Researcher: The target is norbelladine synthase from Mesangiospermae.

Target sequence: MKGSLSHELEVSLPADQLWQVYSTLRLAQLSAELLPTVISKVEVEEGDGGVGTLLRVTYALGIPGMKYHKERFVKIDHEKRLKEALFVEGGHLDLGFSSYLIRLEILEKGHNSSVIKSTVEYEVDEEHAANASFATTDPFMIIGGAVSEHLLQKKSNCSIMLL

Starting minibinder sequence: SEEEERQRALIQGLEYRASQSLAYNQLKYGLSDERLAKMEEKLKKAFEKIGISAERAEEAAKEFFRARLKVISQ

Modeller: All structures and outcomes here come from computed predictions of the interface, with nothing measured in a lab.

Researcher: What does R68T do, in the binder's third helix?

Modeller: It is predicted to diminish binding greatly. R68 only grazes target L61, G62 and I63, yet with threonine the binder has no reliable placement. Such light contacts don't explain so large a loss. The starting design remains the running best.

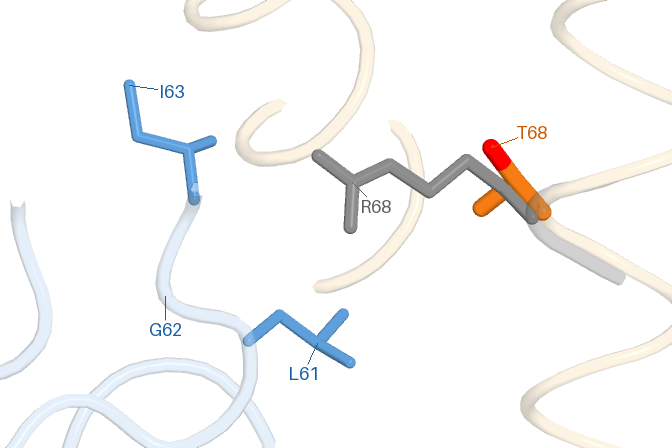
R68T overlaid on the earlier pose near target L61, G62 and I63, with the old side chain gray, the new one orange and target residues blue. These views use one predicted model apiece and draw its polar contacts as dashes; the discussion ignores those that don't recur across predictions.

Researcher: What about Q20F and L27I in helix 1, with V71E in helix 3?

Modeller: Together they are predicted to boost binding, and this variant becomes the running best. Where Q20 rested on target P139 alone, F20 also reaches V38, L61, D138 and I142. I27 keeps target L35 but loses P36, and E71 brushes target G62, where valine had no steady partner. Binder Y16 also gains target H92. An aromatic ring filling a largely hydrophobic patch is a plausible cause, though no substitution is tested alone.

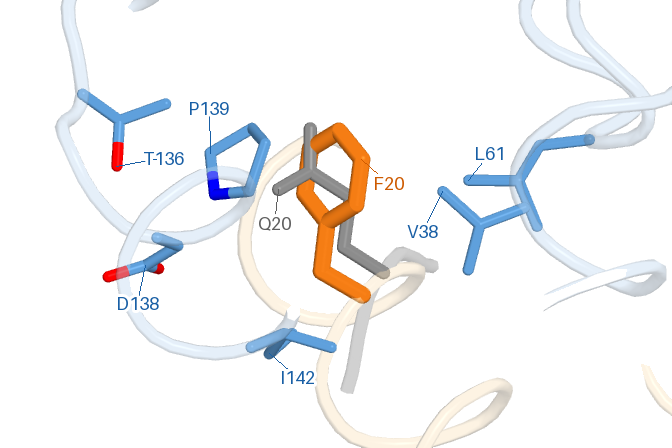
Q20F among target V38, L61, D138, P139 and I142.

Researcher: And I27Q on that background?

Modeller: Predicted binding is essentially unchanged, so I27 stays. Isoleucine lies against target L35, while glutamine only skims L34 and L35. That suggests the isoleucine contact contributes little.

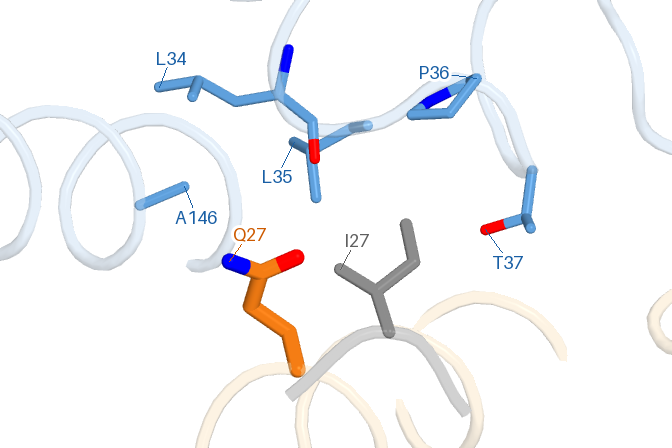
I27Q beside target L34, L35 and P36.

Researcher: What happens with K28G, in helix 1?

Modeller: This substitution is predicted to diminish binding sharply, and it is dropped. K28 forms a salt bridge with target E149, and with glycine no dependable complex emerges. Losing the charge pair may be responsible, but glycine also tends to destabilize helices.

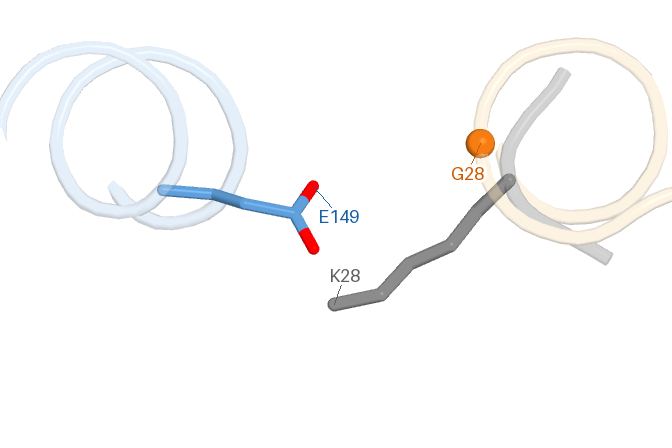
K28G overlaid on the earlier pose, with target E149.

Researcher: How do R17N, S21Y and I27W fare together, all in helix 1?

Modeller: They are predicted to diminish binding severely, so the running best stands. Beforehand, R17 lies on target T136 and pairs with D138, S21 grazes target I142, and I27 meets target L35. Afterwards the binder's position is uncertain. The variant removes a salt bridge and adds two bulky rings, and I can't separate those effects.

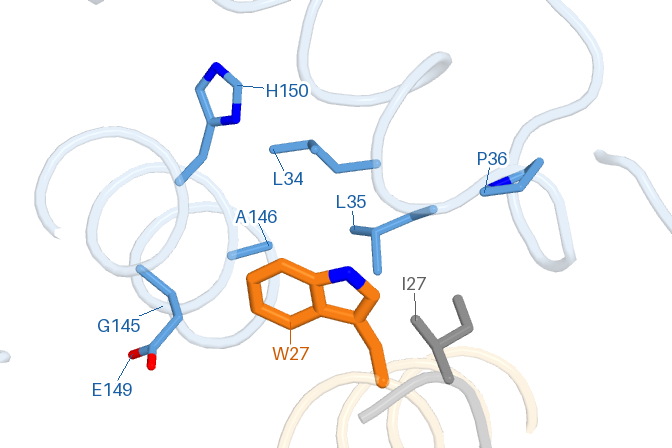
I27W near target L34, L35, A146 and E149.

Researcher: What does F20W do?

Modeller: It is predicted to boost binding greatly, and it joins the running best. W20 keeps target V38, L61, P139 and I142, gives up D138, and adds I39 and I143. The larger ring probably fills this hydrophobic pocket more completely. Nearby, binder Y16 trades target I63 for L61, binder A23 gains target V38, and binder R68 gains a hydrogen bond to the backbone of target T37.

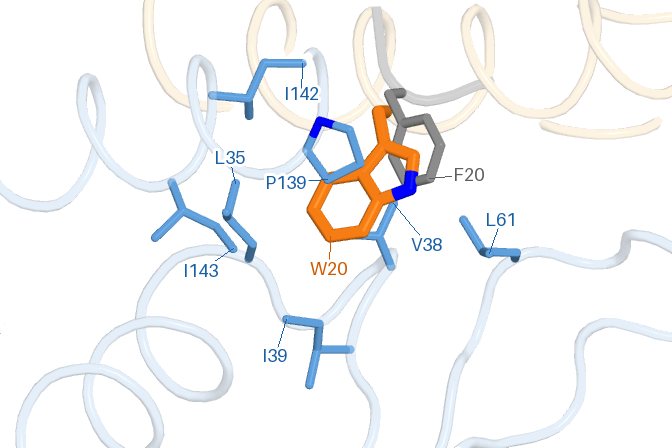
F20W among target V38, I39, L61, P139, I142 and I143.

Researcher: With W20 in place, what about R68W?

Modeller: Predicted binding holds about level, and arginine is retained. R68 hydrogen-bonds to the target backbone at T37 and A60 and leans on L61, whereas tryptophan just brushes T37. Binder Y16 and W20 lose target L61 too. New contacts may compensate: binder E15 meets target P64, Y16 regains target I63, and R17 hydrogen-bonds to target T136.

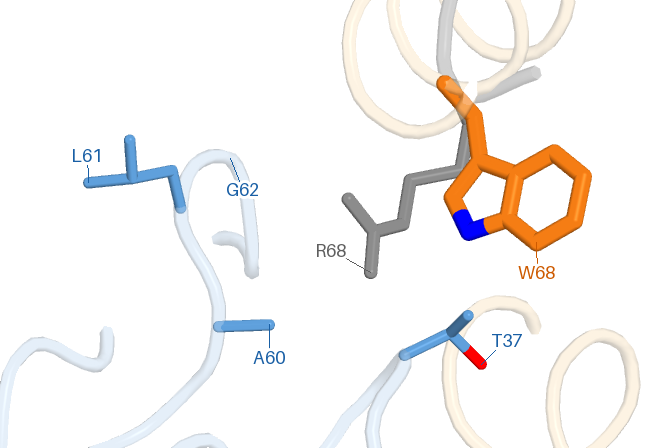
R68W beside target T37, A60, L61 and G62.

Researcher: And leucine there, R68L?

Modeller: Leucine is predicted to diminish binding heavily and is not kept. Its side chain cannot make arginine's hydrogen bonds and only skims target T37, A60 and G62. The binder shifts: its R6 and A9 leave target A130, and its L10 and L14 replace Q12 on target F134. Since tryptophan loses the same hydrogen bonds at no apparent cost, the shift may matter more.

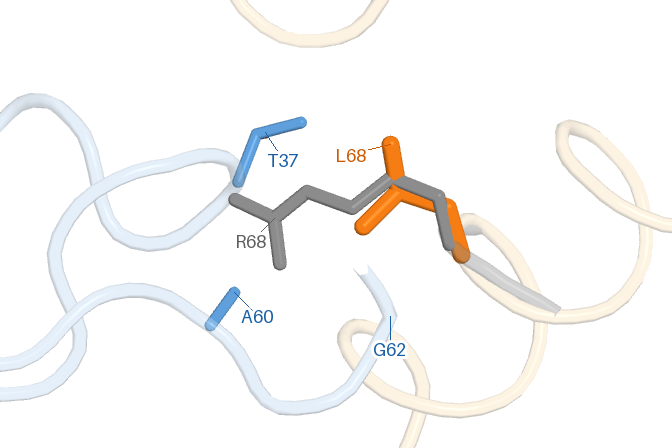
R68L near target T37, A60 and G62, with the old binder overlaid on the new pose.

Researcher: Back in helix 1, what comes of I27F?

Modeller: Phenylalanine is predicted to boost binding, making this the running best. Isoleucine touched target L35, while F27 lies against L34, A146 and E149. The ring seems to span two target helices in a way that neither isoleucine nor glutamine does. Elsewhere, binder E15 and Y16 gain target P64 and I63 respectively, Y16 and W20 lose target L61, and R68 loses its bond to target A60.

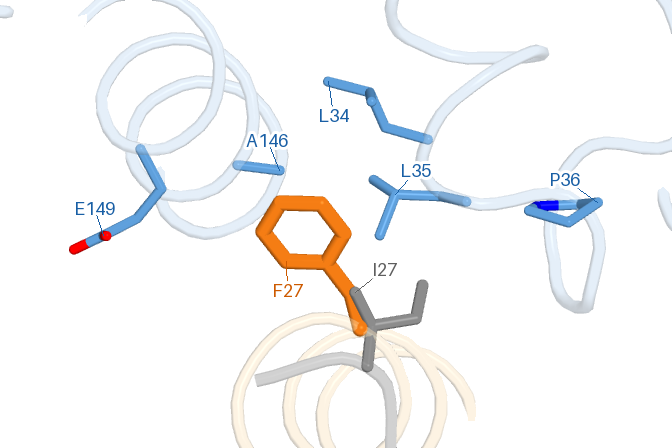
I27F with target L34, L35, A146 and E149.

Researcher: How does R68M compare with that design?

Modeller: It is predicted to diminish binding, so R68 stays. Arginine now hydrogen-bonds to the target backbone at T37 and L61, while methionine makes only glancing contact with L61 and G62. Methionine is long and flexible but has no side-chain donor, and apparently nothing makes up for the lost bonds.

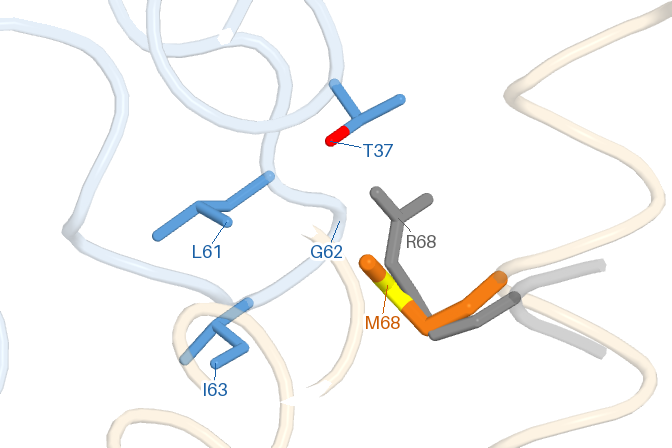
R68M beside target T37, L61 and G62.

Researcher: What about A9M and Y24F in helix 1, with I72S in helix 3?

Modeller: The combination is predicted to diminish binding greatly and is discarded. A9 sits on target A130, with a backbone hydrogen bond to S133, whereas M9 meets target L95 and H128. F24 keeps target I142 but loses G145 and A146, and S72 still touches target T37. Binder R6 and L10 also leave target A130. Methionine may be too large for alanine's close fit, but it is not tested alone.

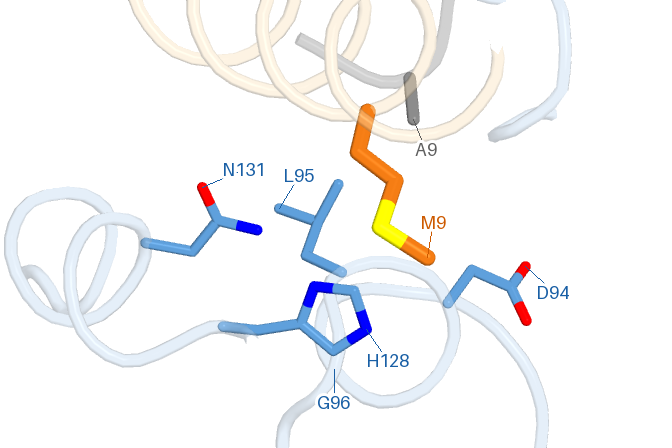
A9M near target L95, H128 and N131, with the old binder overlaid on the new pose.

Researcher: And Y24F by itself?

Modeller: There is no appreciable change in predicted binding, and Y24 remains. The ring still covers target I142 and G145, though it loses A146, so the hydroxyl looks dispensable. This points to A9M, I72S or a combined effect as the source of the previous loss.

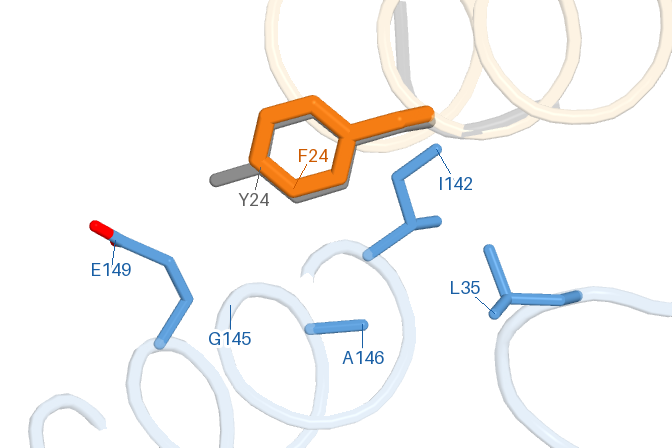
Y24F against target I142, G145 and A146.

Researcher: What does E15M do, midway along helix 1?

Modeller: This variant is predicted to diminish binding steeply, leaving the running best as it is. E15 rests on target P64, whereas methionine meets I63 and the binder moves. Its R6 and A9 lose target A130, and A9 loses its bond to target S133. A new hydrophobic side chain here may encourage a different, poorer alignment.

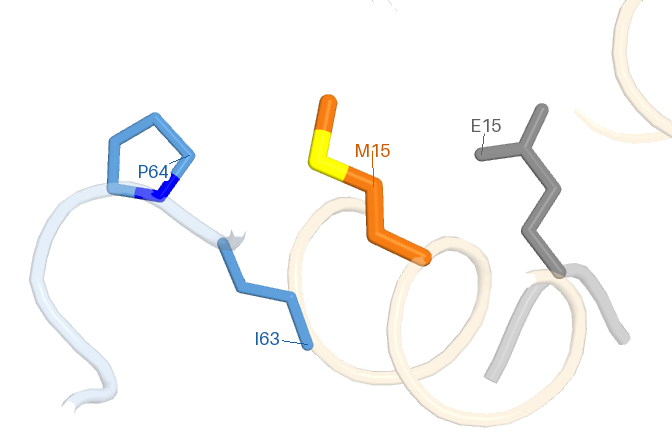
E15M beside target I63 and P64.

Researcher: What about L10T, Y16L and R17H in the same helix?

Modeller: Together they are predicted to diminish binding drastically, and none is kept. In the running best, L10 touches target A130, Y16 nestles among target I63, M66, F134, T136 and P139, and R17 pairs with target D138. The variant cannot be placed with confidence. Losing both a well-surrounded ring and a salt bridge could explain that, though each substitution's share is unknown.

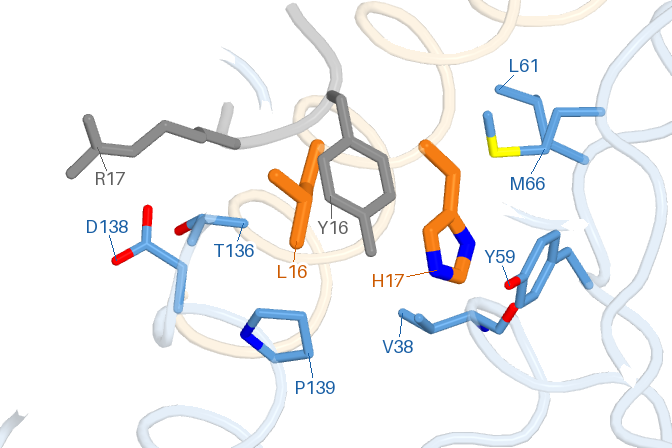
Y16L and R17H near target M66, T136, D138 and P139.

Researcher: And E15F in helix 1, L31I in the following loop and I72V in helix 3?

Modeller: That set is predicted to diminish binding by a wide margin, so it is set aside. Local contacts don't explain it: F15 still meets target P64, V72 still meets target T37, and position 31 has no steady partner either way. However, binder R6 and A9 leave target A130, while binder L10 and L14 move onto target F134. The resemblance to E15M suggests, without proving, that hydrophobic residues at position 15 disturb the alignment.

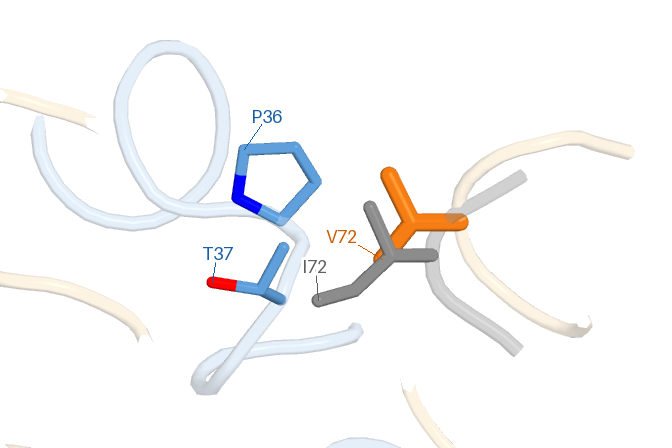
I72V near target P36 and T37, with the old binder overlaid on the new pose.

Researcher: How does S19I in helix 1 fare with R68H and I72N?

Modeller: The three are predicted to diminish binding, and the running best holds. S19 only grazed target I63 and P64, while I19 settles against V38 and I63. N72 trades contact with target T37 for a hydrogen bond to the L61 backbone. H68 loses arginine's bonds to the target backbone and merely skims T37, L61 and G62. That loss may outweigh the gains, but the effects are entangled.

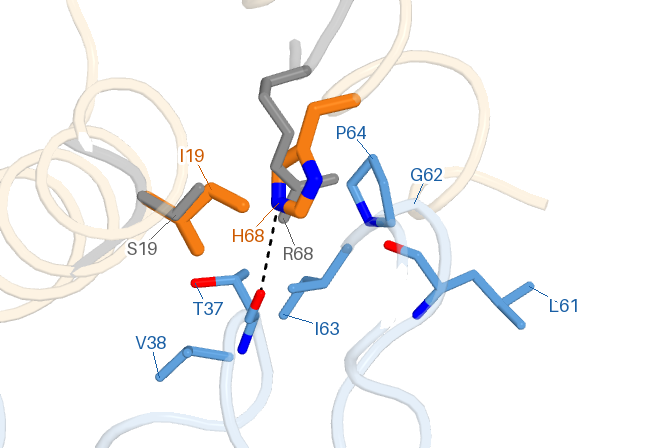
R68H and S19I with target T37, V38, L61, G62 and I63.

Researcher: What happens with A23L, in helix 1?

Modeller: It is predicted to diminish binding greatly, so alanine stays. Both side chains touch target V38, but with leucine, binder R6, E15 and Y16 lose target A130, P64 and P139 respectively, while new contacts form along the target loop from G62 to P64. The extra bulk probably keeps the helix from seating as before.

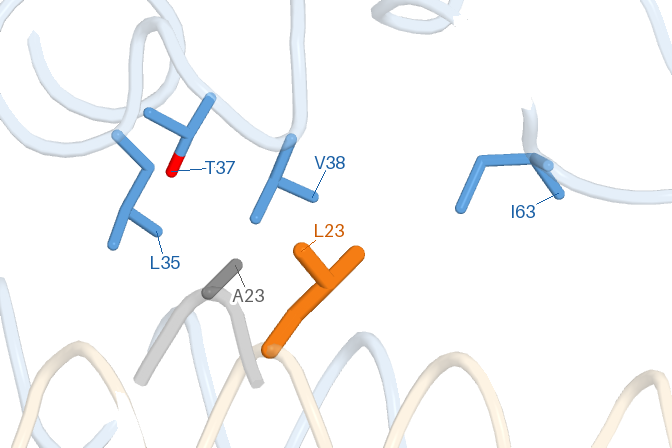
A23L near target L35, T37, V38 and I63.

Researcher: Which design comes out best overall?

Modeller: The one carrying Q20W, L27F and V71E relative to the start. Together these are predicted to boost binding greatly, and the interface is modelled with confidence.

Final sequence: SEEEERQRALIQGLEYRASWSLAYNQFKYGLSDERLAKMEEKLKKAFEKIGISAERAEEAAKEFFRARLKEISQ

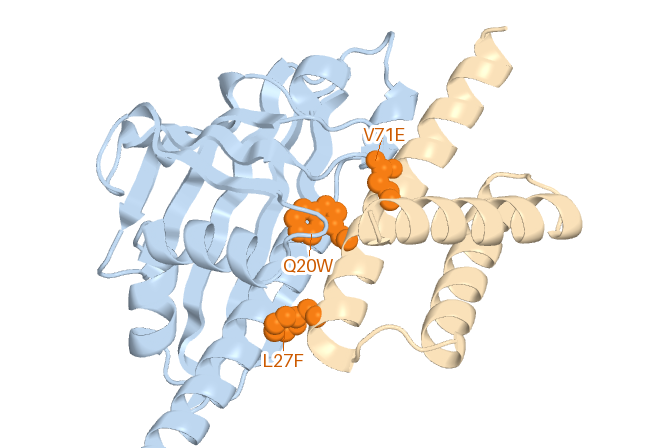
The whole final complex, with the target pale blue, the binder pale orange and side chains that differ from the start as orange spheres.

Researcher: So what does this target want from a binder?

Modeller: The predictions favor an aromatic face on helix 1. The clearest gains come from tryptophan at binder position 20, in the pocket lined by target V38, I39, P139, I142 and I143, and phenylalanine at 27, against target L34, A146 and E149. Binder Y16 and either tyrosine or phenylalanine at 24 complete that face.

Around it, they favor keeping polar partners: K28 for target E149, R17 for target D138, and R68 for the target backbone at T37 and L61. Tryptophan is the only tested replacement for R68 that holds level. The case for Y16 and R17 rests on contacts and combined substitutions, as does that for E71, which ends up against target L61.

They also favor a small residue at binder position 23, and perhaps at 9. The things to avoid are bulk at those close approaches, glycine at 28, hydrophobic replacements for E15, and changes that draw the start of helix 1 away from target A130 and S133.